How can a binder hold a patch of mostly loop residues, where nonpolar side chains lie beside acidic ones and backbone groups offer hydrogen bonds? That is the problem posed by this site on archaeal oxalate decarboxylase OxdD. The binder is a nanobody. All structures and effects on binding here are computed predictions, not measurements.

Target sequence: MRVNQIENGLDLTKDAQNMAAIYDTSLEPGKGIELHFHPELEEIYYVLSGYGIMTIGDEKQEISRYDVVYIPELAPHTLFNSGNVPLRFITLSVKVKRDQRKF

Starting nanobody: QVQLVESGGGLVQAGGSLRLSCAASGRVSDSFVYGWYRQAPGKQRELVAAIVSKGYTAYGDFVKGRFTISRGNAKNTVYLQMNSLSVEDTAVYYCAALDPSLYSSVTLRPSSFDYWGQGTQVTVSS

Structure prediction before any mutation:
């Protein structure tokens, strides 16, 4: 069993088979995450407080406290703090296994 | 090496439609990401549309549902269907590509793309 205290995140790739990372992110009002996508990772965002506009592909939805957002591998996504307080959320990133043969 | 060749640009009246094509050749794969960027005189290149594998897409905010990016039946061709064109859409349109296989995260900005076509002019007259 490992117990870690972290400030912003933990890289899990050395210890976990599939888990890649966990992050605790806070975005100030009017700030956001630039539009991007992840090869070979899928993610969730779990909102702890605040309000945001989540875009995944061509879908757009307002999110807030206790919402969980699933972000598939390769899906372009962005998040914007649309509110007046910090938007705080947890990201869990998980490796998507590929069918790879050894030998 | 990858080469990209755009076609389908030209002059069109406001409210009209155009379909741009991009033919990719060379060392491409199914995982390649393709994008359309545009640049008006005196402005920076901006994202019009991108298509990732499995058909995920992204669009610049100014598109507002007017444009559609798609792949052809041959995986080496990418299209941009442009509807309801206005004078503000006048620009050089570029096809771009990248191989995402070495990255854990890819931002959809021009600097992330390794390969570029020479561009095709789209001119919208009022």
């Amino acid at each position: 069993m490992r117990v870690n205290q972290i400030e912003n995140g933990l890289d899990l790739t050395k210890d976990a088979q599939n888990m890649a990372a966990i992050y605790d992110t806070s975005l100030e009002p009017g700030k956001g995450i630039e539009l991007h996508f992840h090869p070979e990772l899928e993610e969730i965002y779990y909102v702890l407080s605040g309000y945001g506009i989540m875009t995944i592909g061509d879908e757009k939805q307002e999110i807030s406290r206790y919402d969980v957002v699933y972000i598939p591998e390769l899906a372009p996504h962005t998040l914007f703090n649309s509110g007046n307080v910090p938007l705080r959320f947890i990201t869990l990133s998980v490796k998507v296994k590929r069918d790879q043969r050894k030998f | 090496q990858v080469q990209l060749v755009e076609s389908g640009g030209g002059l069109v009246q406001a409210g009209g439609s155009l379909r741009l094509s991009c033919a990719a050749s060379g060392r491409v794969s199914d995982s390649f990401v393709y994008g359309w960027y545009r640049q008006a005189p005196g402005k920076q290149r901006e994202l019009v549309a991108a298509i990732v594998s499995k058909g995920y897409t992204a669009y610049g905010d100014f598109v507002k549902g007017r444009f559609t990016i798609s792949r052809g039946n041959a995986k080496n061709t990418v299209y941009l269907q442009m509807n309801s064109l206005s004078v503000e859409d006048t620009a050089v349109y570029y096809c771009a590509a990248l191989d995402p296989s070495l990255y854990s995260s890819v931002t959809l900005r021009p600097s992330s793309f390794d390969y570029w076509g020479q561009g095709t002019q789209v001119t919208v007259s009022s």

Numbering runs sequentially along each chain, not by an antibody scheme. Initially, the binder's CDR2 lies against target Leu74 and Pro76, while CDR3 follows target Glu34 to Pro39. Each step makes one or more swaps in the incumbent, the best design so far.

Q: Would V52E/Y103V/L108V likely compromise the binder's hold on the target?

A: Yes, the predicted hold weakens greatly. In the incumbent, Val52 and Leu108 both rest against target Phe37 and Pro76, while Tyr103 only grazes target Pro39. The variant cannot be placed reliably. Burying a charged glutamate in nonpolar surroundings is a plausible cause, but no swap is tested alone. The starting design stays.

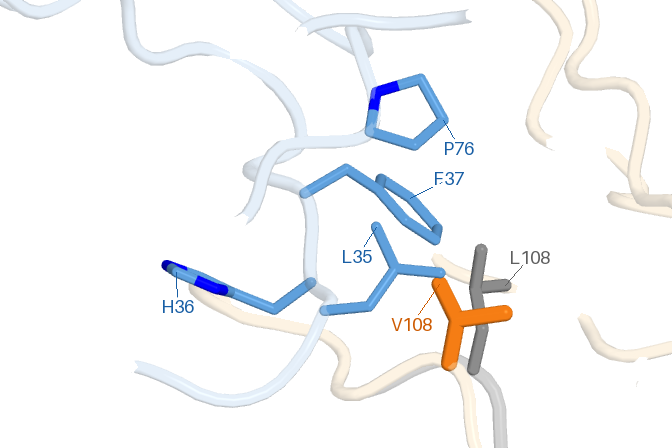
L108V is shown with the old side chain gray, the new one orange, and target Leu35, His36, Phe37 and Pro76 blue. Throughout, dashed lines are the polar contacts of just the one model drawn; only those that persist from model to model count as bonds in the text.

Q: In the computational model, does S104D tighten or loosen the complex?

A: Neither; the modelled hold is about the same. Binder residue 104 keeps its hydrogen bond to target His38, presumably because that bond uses the backbone. Binder Lys54 gains a salt bridge to target Glu73 without evident benefit. The swap is dropped.

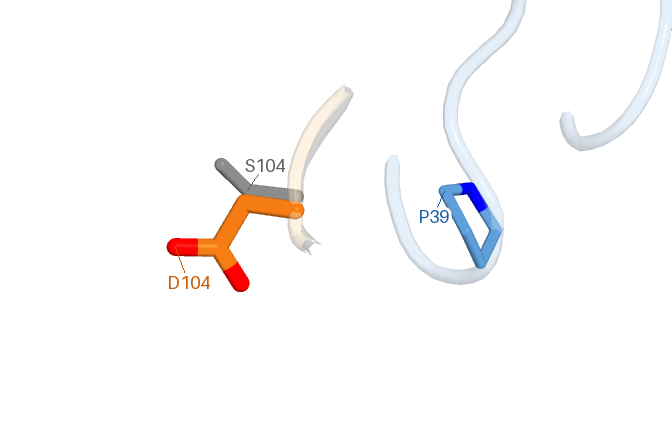
S104D is shown beside target Pro39.

Q: True or false: compared with the incumbent, R109S changes predicted binding very little.

A: True. Binder Arg109 forms a salt bridge with target Glu34, which serine hardly reaches. Such charge pairs often repay little more than the cost of shedding water, which may apply here. The incumbent stays.

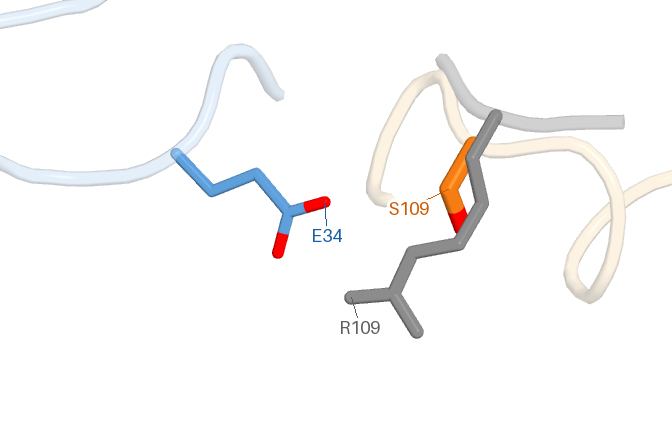
R109S is shown with target Glu34.

Q: I need a binder at least as good as the incumbent. Does S105T clear that bar?

A: Yes, it is predicted to match it. Binder Ser105 only skims the target, whereas threonine sits against target His36 and His38 and hydrogen-bonds to the latter. The extra contacts bring no clear advantage, so serine remains.

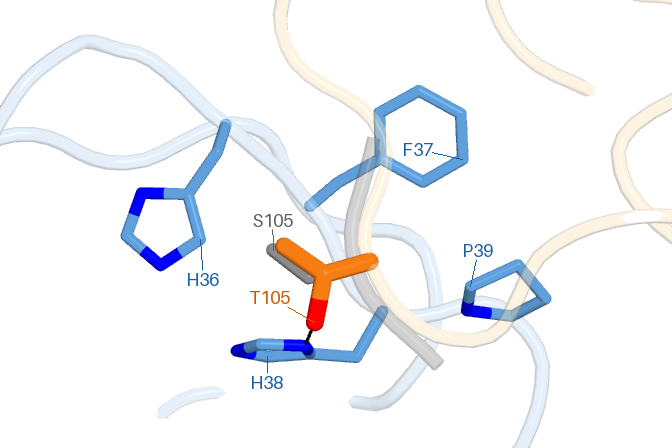
S105T is shown alongside target His36, Phe37, His38 and Pro39.

Q: Is Y56V/P100S/T107K expected to bind worse than the incumbent?

A: No, they are comparable. Binder Val56 gives up most of tyrosine's contact with target Pro72, Leu74, Ala75 and Pro76. Binder Ser100 keeps target Phe37 but loses Pro39, while binder Lys107 reaches target His36 as well as Glu34. Losses and gains may cancel, or each may be small. None is carried forward.

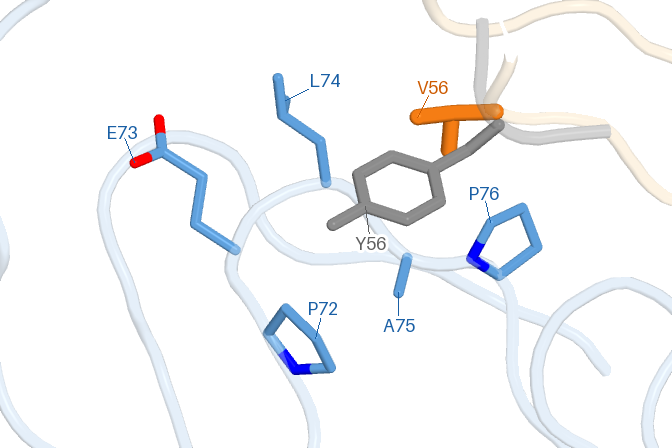
Y56V is shown against the target loop from Pro72 to Pro76.

Q: Would V52F/Y56F/L108F likely compromise the hold?

A: Yes, it would probably weaken. Binder Phe56 keeps tyrosine's partners, but Phe52 loses target Leu74, and Phe108 lacks leucine's backbone hydrogen bond with target Leu35. Binder Pro100 also leaves target Phe37. Two added rings may crowd that area, though the swaps cannot be judged separately. The incumbent stands.

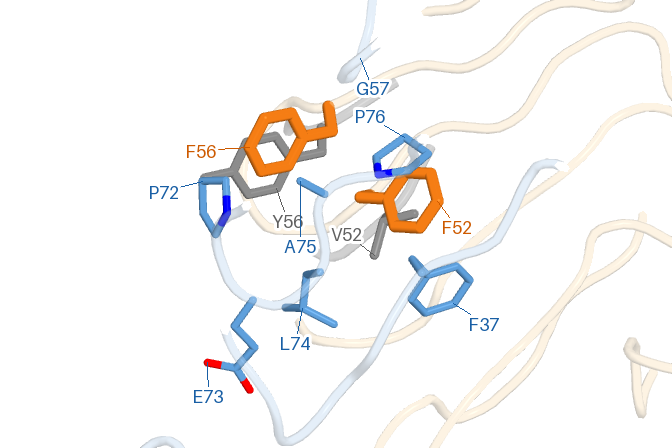
Y56F and V52F are shown with target Phe37, Gly57 and Pro72 to Pro76.

Q: In the model, does Y56W tighten or loosen the complex?

A: It tightens the modelled complex. Binder Trp56 retains tyrosine's contacts with target Pro72, Leu74, Ala75 and Pro76, and adds target Ile56 and Gly57. The larger indole ring probably buries more surface by spanning both stretches of the target. This variant becomes the incumbent.

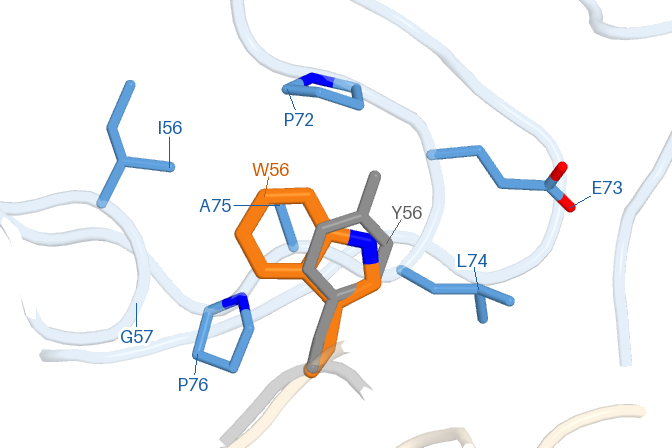
Y56W is shown with target Ile56, Gly57 and Pro72 to Pro76.

Q: True or false: against the new incumbent, S104Y changes computed binding very little.

A: True. Binder Tyr104 keeps serine's backbone hydrogen bond to target His38 and adds contact with target Glu40 and Leu41. Meanwhile, binder Ser31 loses target Phe103, possibly offsetting the gain. The incumbent is unchanged.

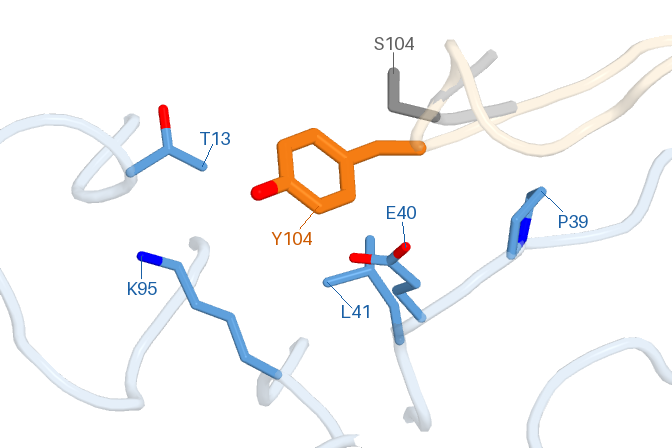
S104Y is shown among target Thr13, Pro39, Glu40, Leu41 and Lys95.

Q: I need to match or beat the incumbent. Does V33W clear that bar?

A: No, it is predicted to fall far short. Binder Val33, in CDR1, sits against target Phe37; with tryptophan, no dependable bound arrangement emerges. Several binder side chains already surround that phenylalanine, so there is probably no room for an indole. Valine stays.

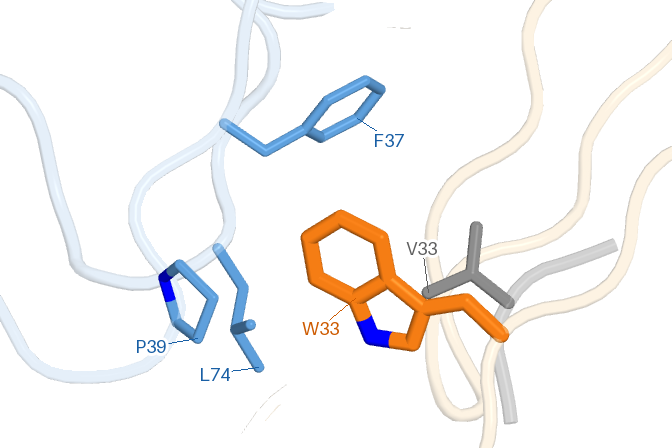
V33W is shown with target Phe37, Pro39 and Leu74.

Q: Is Y103V/S104Y/L108I worse at binding than the incumbent?

A: No, it is predicted to be better. Binder Tyr104 keeps the bond to target His38 and lies against target Thr13, Glu40 and Leu41. Binder Val103, like the tyrosine it replaces, merely brushes target Pro39, and Ile108 preserves leucine's backbone bond and packing. Binder Ser31 and Pro100 lose target Phe103 and Pro39, respectively. Since S104Y alone makes little difference, its companions may help seat the ring or contribute on their own. All three are carried forward.

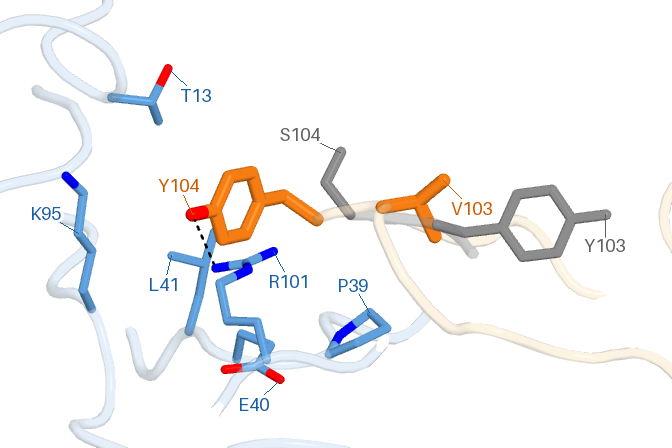
S104Y and Y103V are shown with target Thr13, Pro39, Glu40, Leu41, Lys95 and Arg101.

Q: Would T57H likely compromise the binder's grip?

A: Unlikely; the grip probably stays the same. Threonine and histidine alike make only glancing contact with target Gly57, Asp58 and Pro76, suggesting a peripheral position. The binder keeps Thr57.

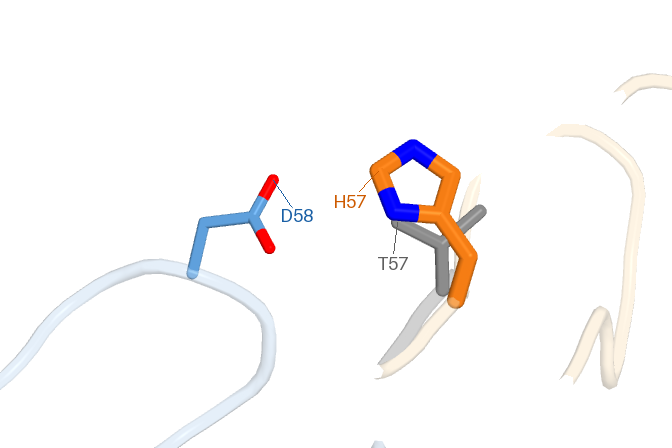
T57H is shown near target Asp58.

Q: In the model, does W56G/T57K/I108V tighten or loosen the complex?

A: It loosens the modelled complex greatly. Binder Gly56 retains only a trace of contact with target Pro76 from tryptophan's broad footprint. Binder Lys57 remains peripheral, and Val108 keeps isoleucine's contacts. Binder Lys54 newly engages target Glu73 and Leu74, without making up the loss. The missing indole is the likeliest cause, although it is not isolated. All three swaps are discarded.

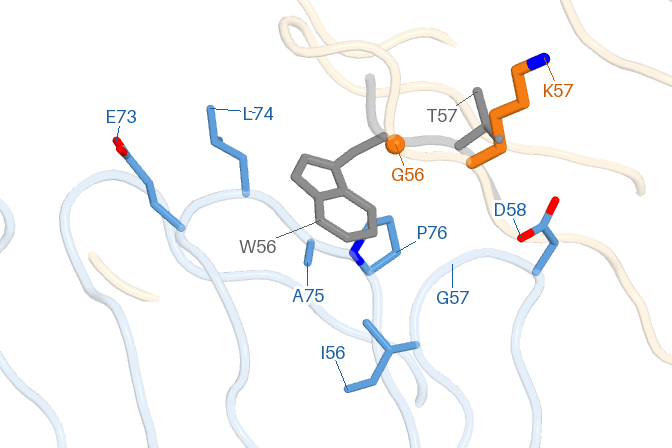
W56G and T57K are shown with target Ile56 to Asp58 and Glu73 to Pro76.

Q: True or false: K54R leaves predicted binding close to the incumbent's.

A: True. Neither lysine nor arginine makes a lasting target contact here, and the positive charge is conserved. The binder keeps Lys54.

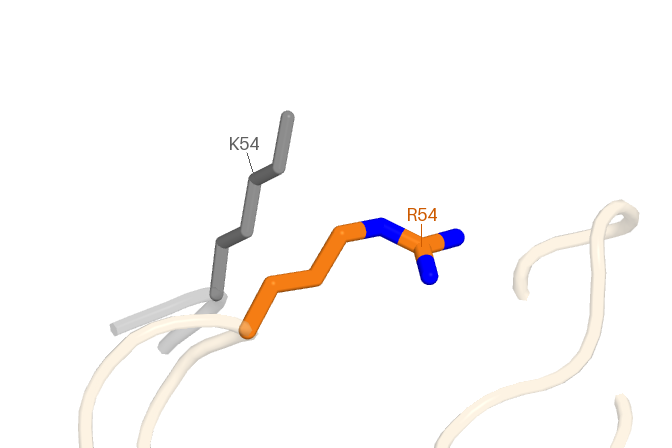
K54R is shown with no target residue near enough to draw.

Q: I need a binder no weaker than the incumbent. Does L102G clear that bar?

A: Yes, and it is predicted to surpass it. Neither leucine nor glycine at binder position 102 touches the target consistently, so contacts do not explain the gain. Glycine might let CDR3 adopt a more comfortable backbone shape. This variant becomes the incumbent.

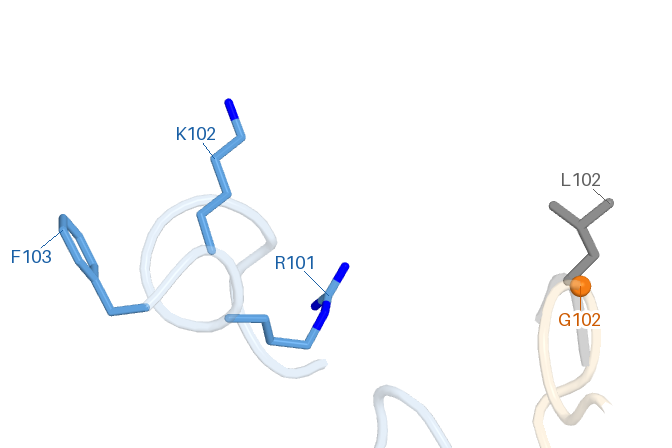
L102G is shown with target Arg101, Lys102 and Phe103.

Q: Is Y104G expected to bind worse than the incumbent?

A: Yes, worse. The backbone hydrogen bond to target His38 survives, but contact with target Thr13, Glu40 and Leu41 disappears. The ring seems to matter in this remodelled loop, though another glycine could also make CDR3 too flexible. The binder keeps Tyr104.

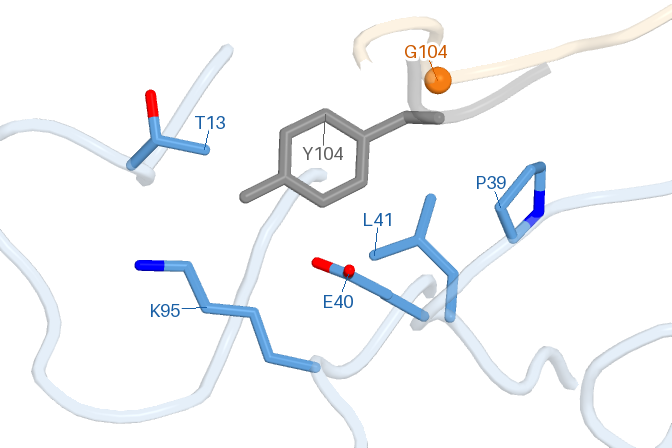
Y104G is shown among target Thr13, Pro39, Glu40, Leu41 and Lys95.

Q: Would W56Y/Y104S/I108L likely compromise the hold?

A: Yes, the predicted loss is large. Binder Tyr56 misses target Ile56, Gly57 and Pro72, and binder Ser104 gives up target Thr13, Glu40 and Leu41. Binder Leu108, Lys54 and Pro100 gain target Pro76, Leu74 and Pro39, respectively, but do not compensate. Reduced aromatic coverage in two places probably explains the result. The incumbent stays.

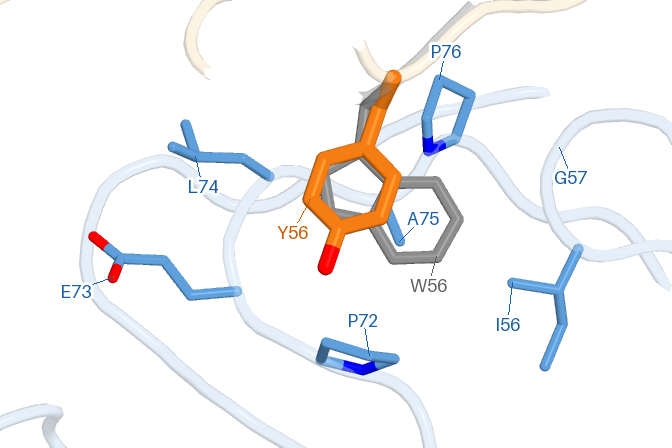
W56Y is shown with target Ile56, Gly57 and Pro72 to Pro76.

The best design overall carries Y56W/L102G/Y103V/S104Y/L108I and is predicted to bind far better than the start, with a confidently modelled interface.

Final nanobody: QVQLVESGGGLVQAGGSLRLSCAASGRVSDSFVYGWYRQAPGKQRELVAAIVSKGWTAYGDFVKGRFTISRGNAKNTVYLQMNSLSVEDTAVYYCAALDPSGVYSVTIRPSSFDYWGQGTQVTVSS

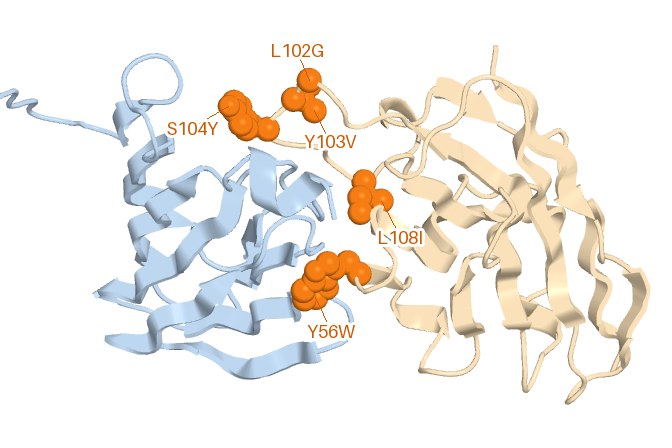
The whole final complex is shown with the target pale blue, the binder pale orange, and side chains that differ from the start as orange spheres.

For this target, the predictions favor compact nonpolar side chains around its Phe37, supplied by binder Val33, Val52, Pro100, Val106 and Ile108. Backbone hydrogen bonds from binder positions 104, 106 and 108 fasten CDR3 to target His38, Phe37 and Leu35. Large rings suit the flanks: binder Trp56 spans target Ile56 and the loop around Leu74, while binder Tyr104, in company with Val103 and Ile108, reaches target Thr13, Glu40 and Leu41. Glycine is preferred to leucine at binder position 102, perhaps for loop shape, and the salt bridge from binder Arg109 appears dispensable.

The predictions argue against a bulky side chain at binder position 33 and against replacing Tyr104 with glycine. Less certainly, because those swaps come in groups, they also disfavor charge at binder position 52, rings at both 52 and 108, and shrinking Trp56.